# A helical minibinder against an OmpA family protein

The surface covered by the binder combined the face of a helix, an extended loop beside it and a small patch of a more distant helix, with both nonpolar and charged side chains on show. It belonged to an OmpA family protein from Pseudoxanthomonas, possibly to a single domain of it.

Target sequence: MSKKIAGLFLAALCGACTVARHANAQNDAPPTISGLEMAPINFKKGEPRNPESLNSSLDGDFAVAAINRDLLIVKKYRSLRFEILGFTDTEECAPSDCQKLSASRAEAVHGWLIAHGADPSSFKRVEGLGAEMPIADNSTEEGRSVNRRVEVNQVPSRSP

Starting binder sequence: ANEYQAEQFLRMLRRDYQMMLDAADDDDDDDDDDVDLIEMIQSAIEALANYLASTDSDEKRKYKSEFLDAMEYFLDSVED

Here is the predicted structure of the unmutated complex.
């Protein structure tokens, strides 16, 4: 019963996905779960400097909770596909370096998820986008700390 | 960053909670395991709400610890 309800919890999240799957029986579009948000994973300023340093690079205990919730979702929803996108703020890196820092963030999260049991086939894209898509105000340190992040987003399959 | 992260997490957990309630209503069998999972996520939500409402640093630290414990327990229970 508890495993059935835990599976129903995940299946209930997929219930919204059933509505989202009403797309003409497409072979090239994986299901998505409407309403299921993946948690952004926040990073300390300028980190990581080394891809193997993920745990020390995360910005506090909420970032640790976020990556663990994301890991569970990725492992349980095997039909979903995800992209891993890294981002910087506008001050932690020189403009020519922000792409590399954001890519390092995305690669660190990707490697950590796989090391903890995520199937590599779940990830369609691992990429750094630099400072191009802020979600908070870069003029304040509070907003910059929010922009220093990795997003693990649901995506439709683009496979041939 | 802690306040923004907590607010974002609270919004996500409230959505998770609502999805769990909706799934339970589709089945006329309520049992202790369903109530336990709902109570676990409610505990995490309550701890986060208290964290955001607190202005005292010792209280905020306590509520953050309560959230982290509740969240770990919930995630472990859902995974199985």
């Amino acid at each position: 019963m508890s495993k059935k309800i835990a599976g129903l919890f995940l299946a209930a999240l997929c219930g919204a996905c059933t509505v989202a799957r009403h797309a003409n029986a497409q072979n090239d579009a994986p299901p998505t779960i409407s309403g299921l948000e993946m948690a952004p994973i926040n990073f300390k300023k300028g980190e990581p400097r080394n891809p193997e340093s993920l745990n020390s690079s995360l910005d506090g205990d909420f970032a640790v909770a976020a990556i663990n919730r994301d890991l569970l979702i990725v492992k349980k929803y095997r039909s979903l596909r995800f992209e891993i996108l890294g981002f910087t703020d506008t001050e932690e890196c020189a403009p020519s370096d922000c792409q590399k820092l954001s890519a390092s963030r995305a690669e660190a999260v990707h490697g950590w998820l796989i090391a903890h049991g995520a199937d590599p086939s779940s990830f369609k894209r691992v990429e750094g986008l630099g400072a191009e898509m802020p979600i908070a105000d870069n003029s304040t340190e509070e907003g910059r700390s929010v922009n220093r992040r990795v997003e693990v987003n649901q995506v439709p399959s683009r496979s041939p | 960053a802690n306040e923004y992260q907590a607010e974002q997490f609270l919004r996500m957990l409230r959505r998770d909670y609502q999805m769990m309630l909706d799934a339970a209503d589709d089945d006329d069998d309520d049992d202790d395991d369903d109530v336990d999972l709902i109570e676990m996520i409610q505990s995490a939500i309550e701890a986060l709400a208290n964290y955001l409402a607190s202005t005292d640093s010792d209280e905020k630290r306590k509520y953050k610890s309560e959230f982290l414990d509740a969240m770990e327990y919930f995630l472990d229970s859902v995974e199985d």

Nobody measured binding here: all structures and outcomes were computed predictions.

The binder had 80 residues and three helices. Helix 1 lay between the target's E37–N42 loop and the helix carrying F62 and R69, and its start reached target S145 and V146. Helix 3 followed the target from D61 to K76, while helix 2 touched target F62 and the target's N-terminal segment.

## The helical face and its neighbouring loop

The first step, Q5S/F67I/V78W/D80Q, made predicted binding much weaker. Serine at binder position 5 kept the hydrogen bond to target N42 but no longer reached D59 or F62. Binder I67 still met target F62, and W78 lay against target A6 and L72, while the neighbouring binder E79 lost its salt bridge to target K75. No single change could be blamed, and the starting sequence remained the best design so far.

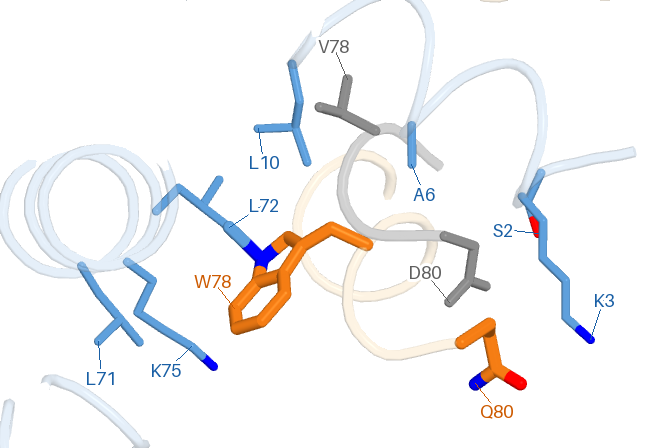
V78W and D80Q near target K3, A6 and L72, with the old binder laid onto the new pose; old side chains are gray, new ones orange and target residues blue. The close-ups each come from a single predicted structure, whose polar contacts are dashed; the text follows the consensus of the predictions, so the two can differ.

With R11Q, computed binding went down. Binder R11 had formed a salt bridge with target E37, whereas the shorter, neutral glutamine found no lasting partner. The acidic loop residue probably needed that positive charge opposite it.

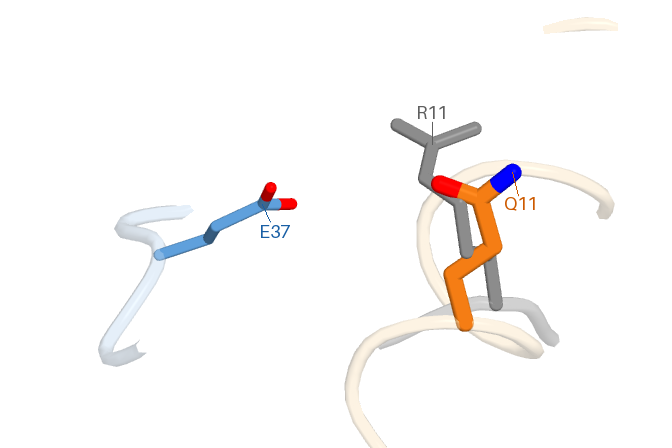
R11Q beside target E37.

F9Y/F67Y left the design far less likely to bind, by the model. Binder F9 had rested on target A65, A66 and R69, and F67 on target F62. With a hydroxyl added to each ring, the complex could not be placed reliably, so there were no new contacts to interpret.

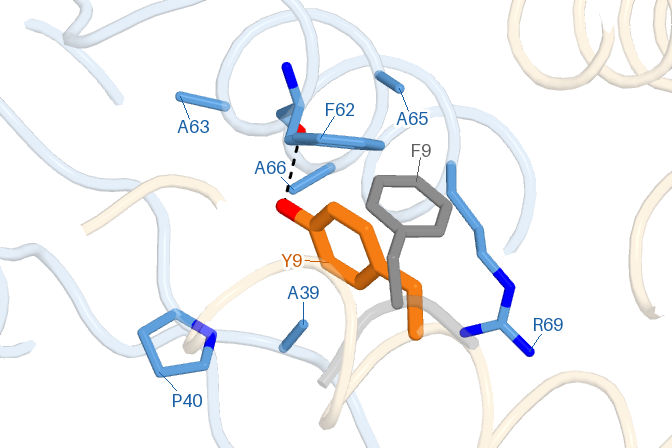
F9Y among target F62, A65, A66 and R69.

A6V brought a large predicted loss. Like the alanine, the valine touched target F62, but the binder shifted, and its Q5 came away from target F62 and the backbone of D59. The likely explanation was too little room for a branched side chain against that ring.

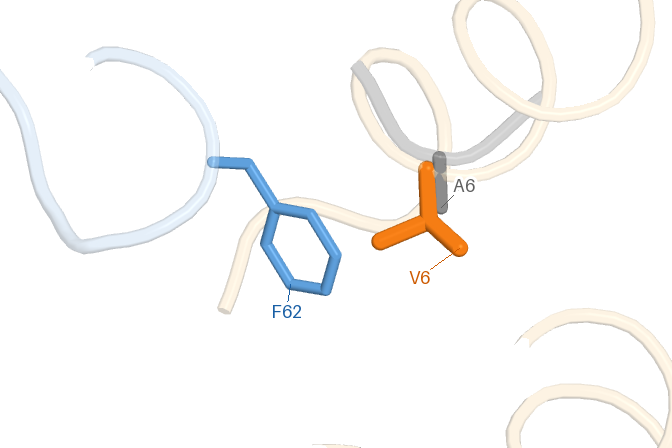
A6V against target F62.

M19L left computed binding about the same. The binder's methionine had touched target L13 and G35, and leucine settled against L36 instead. Another long nonpolar side chain seemed to serve equally well, but the change was not kept.

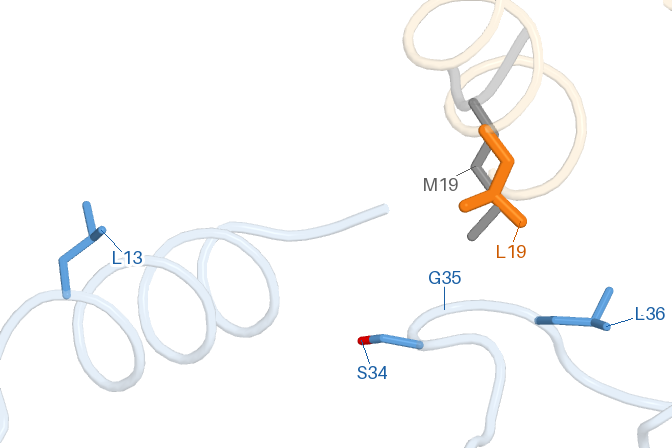
M19L near target L13, G35 and L36.

F9Y on its own sharply weakened predicted binding. The binder's tyrosine still covered target A65 and A66 but lost R69, and the pose moved. A longer ring ending in a polar group apparently fitted this largely nonpolar floor poorly, which might also have accounted for the earlier double tyrosine result.

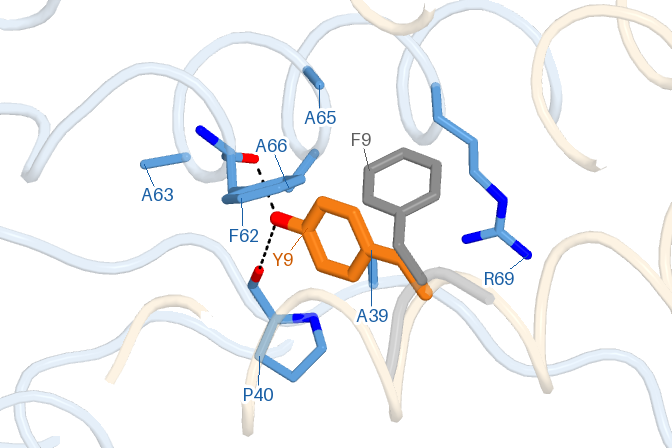
F9Y over target A65, A66 and R69.

Q5H/Q8M/E79R/D80W produced a predicted loss. Binder H5 stayed against target N42 and F62 without glutamine's hydrogen bonds, and M8 took over the contact with target P40. Reversing the charge at binder position 79 removed the links to target K75 and K76, while W80 only grazed K75. The missing polar contacts were plausible causes, although the pose also moved and the effects could not be separated.

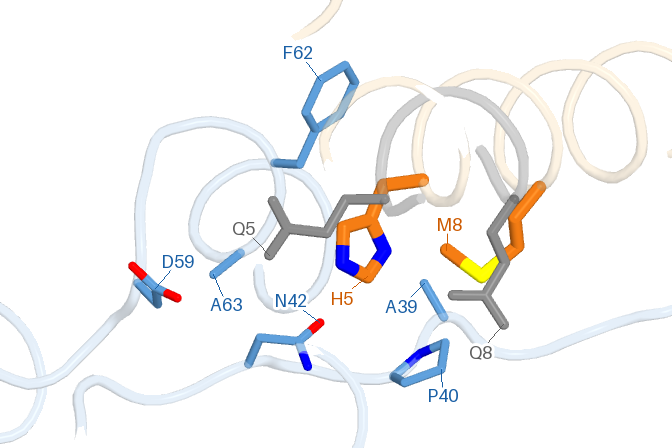
Q5H and Q8M near target P40, N42, D59 and F62.

## The end of helix 3

After V78F, the design was less likely to bind, by the model. The new ring kept valine's contacts with target F9 and L72 and added L10. However, binder L75 left target R69, and the bridge from binder E79 to target K75 broke, as it had in the step containing tryptophan. Bulk here seemed to disturb the neighbours.

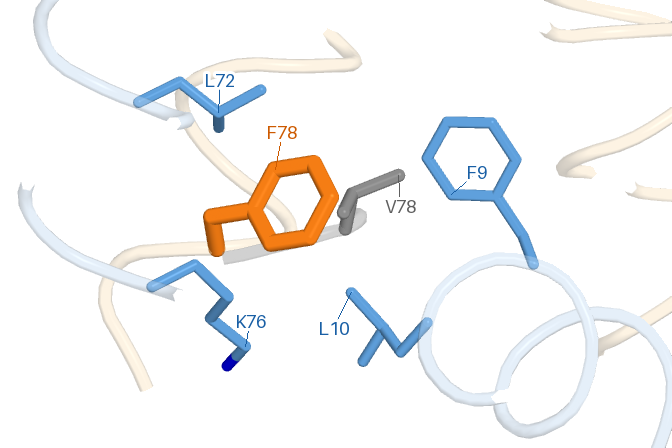
V78F near target F9, L10 and L72, with the old binder laid onto the new pose.

V78A/D80Q gave a predicted gain and became the best design so far. Binder A78 gave up valine's packing and only brushed target L72 and K76, while Q80 had no regular partner. The contacts offered no clear explanation. A smaller residue may have let the helix settle, or removing a charge may have helped, but neither change was tested alone.

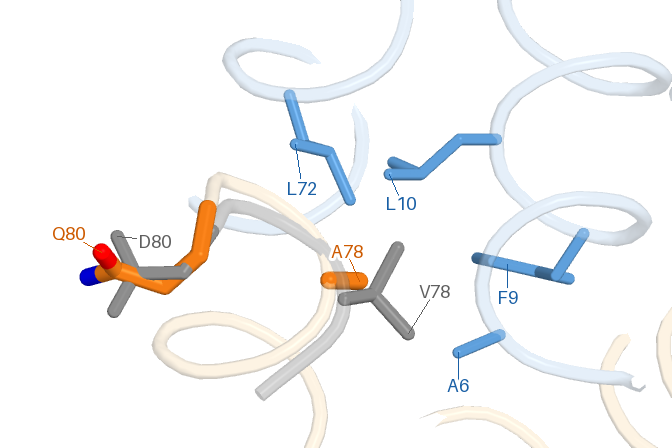
V78A and D80Q, with target A6, F9, L10 and L72.

On that new background, E79A made no appreciable difference to predicted binding and was not adopted. Alanine lost the salt bridge to target K75, the backbone hydrogen bond to K76 and most contact with L72, while binder D29 and L37 picked up contacts with the target's N-terminal segment. The bridge thus looked dispensable, which made it a doubtful explanation for the earlier losses.

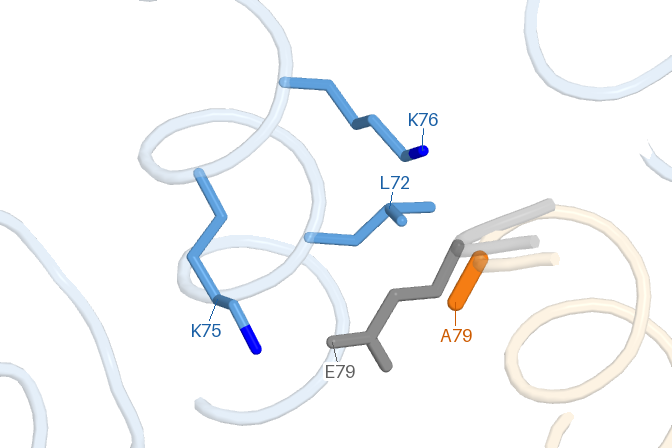
E79A beside target L72, K75 and K76.

## Along helix 1

Computed binding held roughly level with Y4T/V35S. Binder T4 preserved tyrosine's contact with target V146 and added a hydrogen bond to E142, in a shifted pose. Binder position 35 had no persistent target contact before or after. The large ring at position 4 appeared unnecessary, though neither change was carried forward.

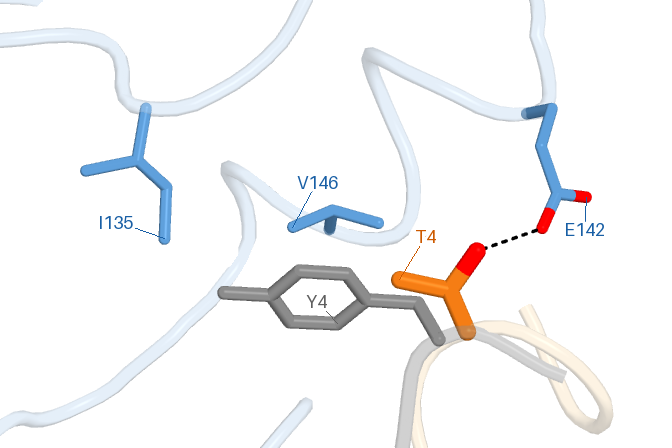
Y4T near target I135, E142 and V146.

M12I strengthened predicted binding and joined the best design so far. Isoleucine touched the same target residues as methionine: E37, A39 and R69. Binder Q5 gained a hydrogen bond to the backbone of target A63, and the bridge from binder R11 to target E37, absent in the preceding best design, returned. The less flexible side chain may have seated helix 1 better between the target's loop and helix.

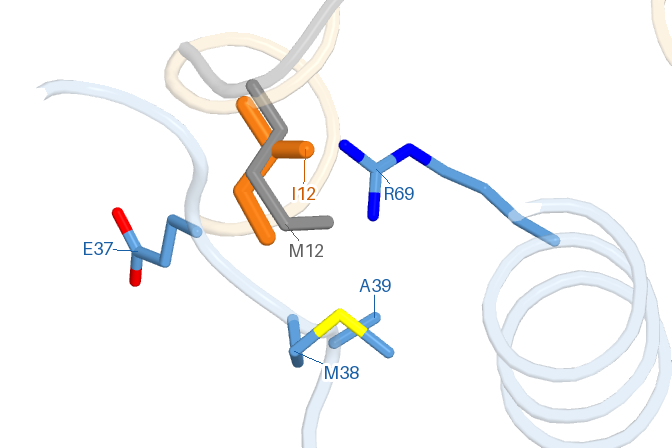
M12I between target E37, A39 and R69.

M19V lowered computed binding. Methionine had been lying against target G35 and L36, but valine hardly reached the I33–L36 stretch, and the binder moved. Since leucine had been tolerated earlier, this position seemed to need reach more than methionine itself.

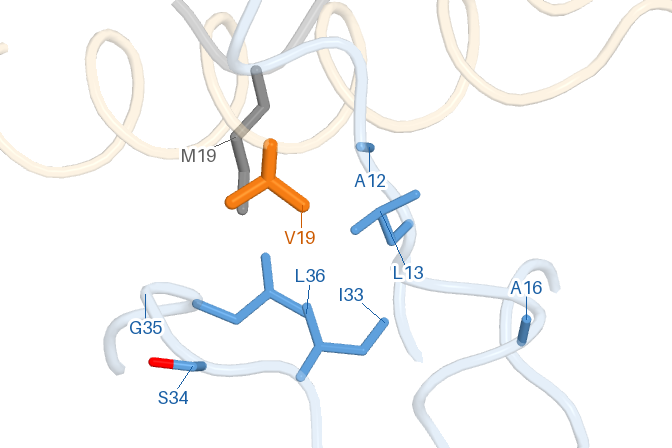
M19V beside target I33, S34, G35 and L36.

A1S/N2D/Y4H/F9L made the design more likely to bind, by the model, and all four changes were carried forward. Binder S1 added a hydrogen bond to target E142 and kept the backbone bond to S145. Binder D2 and H4 retained their predecessors' contacts with target F62 and V146, respectively. Binder L9 lay on target F62 and A66 rather than A65 and A66, and binder F67 now reached target A65. A compact nonpolar residue at position 9 made sense beside the tyrosine result, but the gain belonged to the group.

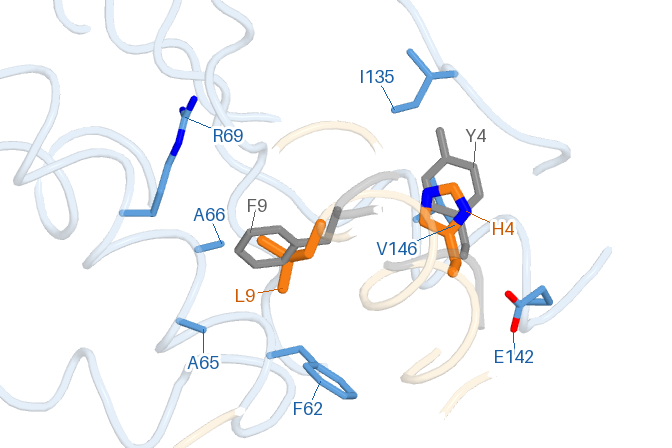
F9L and Y4H near target F62, A65, A66, E142 and V146.

Predicted binding was weaker with M20A/D29E. Alanine lost methionine's contact with target L13, while neither acid at binder position 29 held on to the target. The pose shifted, and binder L75 lost target R69 and L72. The missing nonpolar contact was a reasonable suspect, though it was not isolated.

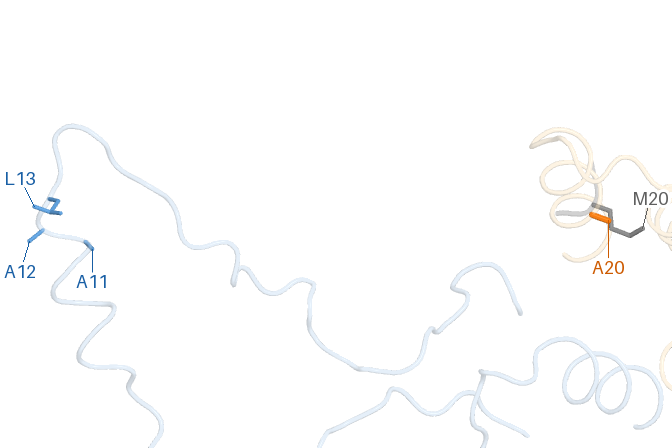
M20A near target A11, A12 and L13.

## Helix 2 and the edge of the loop

D33P was essentially neutral for predicted binding and was not kept. Binder D33 had touched target K3, and proline made no stable contact, suggesting that this peripheral interaction contributed little.

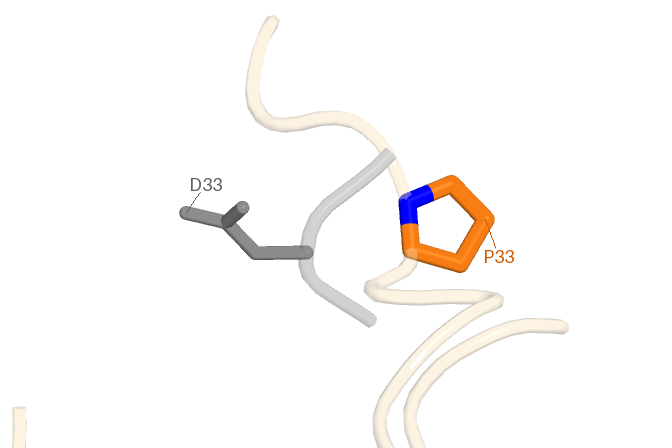
D33P, with the old binder laid onto the new pose and no target residue close enough to draw.

R15Q led to a predicted loss. The arginine's salt bridge to target E37 gave way to glancing contacts with G35 and E37, and the binder shifted. As at binder position 11, a neutral amide apparently could not replace the positive charge.

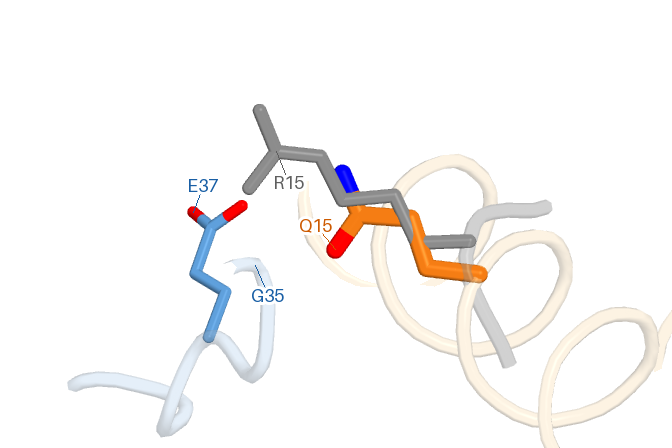
R15Q near target G35 and E37.

Computed binding fell with L37I. The binder's leucine had only skimmed target A12, and isoleucine only skimmed L72, so direct contacts explained little. The pose moved, and binder L75 lost target N68, R69 and L72. Branching close to the backbone may have altered how the binder's own helices packed.

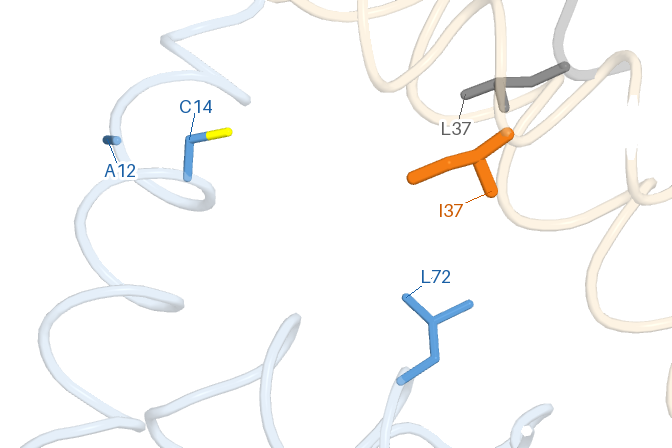
L37I with target A12, C14 and L72.

## The interface as a whole

The best design overall carried A1S/N2D/Y4H/F9L/M12I/V78A/D80Q. Its predicted binding was far stronger than the starting design's, and its interface was modelled with confidence.

Final binder sequence: SDEHQAEQLLRILRRDYQMMLDAADDDDDDDDDDVDLIEMIQSAIEALANYLASTDSDEKRKYKSEFLDAMEYFLDSAEQ

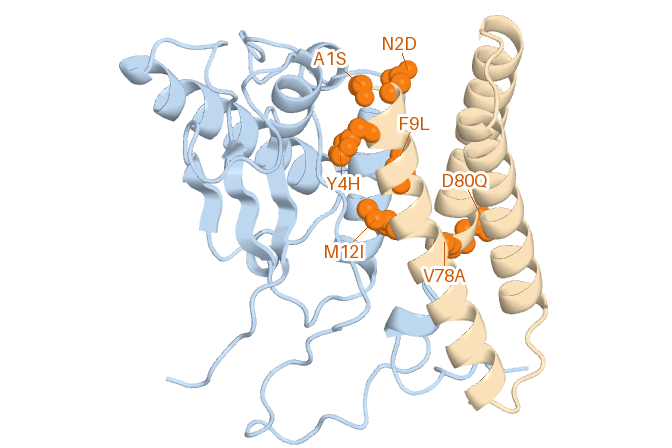
The final complex, with the target pale blue, the binder pale orange and side chains that differ from the start shown as orange spheres.

The predictions favored close, largely nonpolar packing around target F62, A65 and A66, with alanine at binder position 6, leucine at 9 and phenylalanine at 67. Binder L48 and Y51 also surrounded target F62, and L75 lay along target N68, R69 and L72, though these were never varied. Isoleucine suited position 12, and position 19 called for a long nonpolar side chain. With less certainty, the preferred designs had methionine at 20 and a small residue at 78.

Among polar contacts, the predictions favored binder arginines at 11 and 15 facing target E37. The best design also had binder Q5 bonding to the target backbone, S1 to target E142 and D16 to target R69, although their individual contributions remained unknown. The predictions argued against valine at binder positions 6 and 19, tyrosine at 9, isoleucine at 37, a bulky ring at 78, and neutralizing either arginine opposite target E37.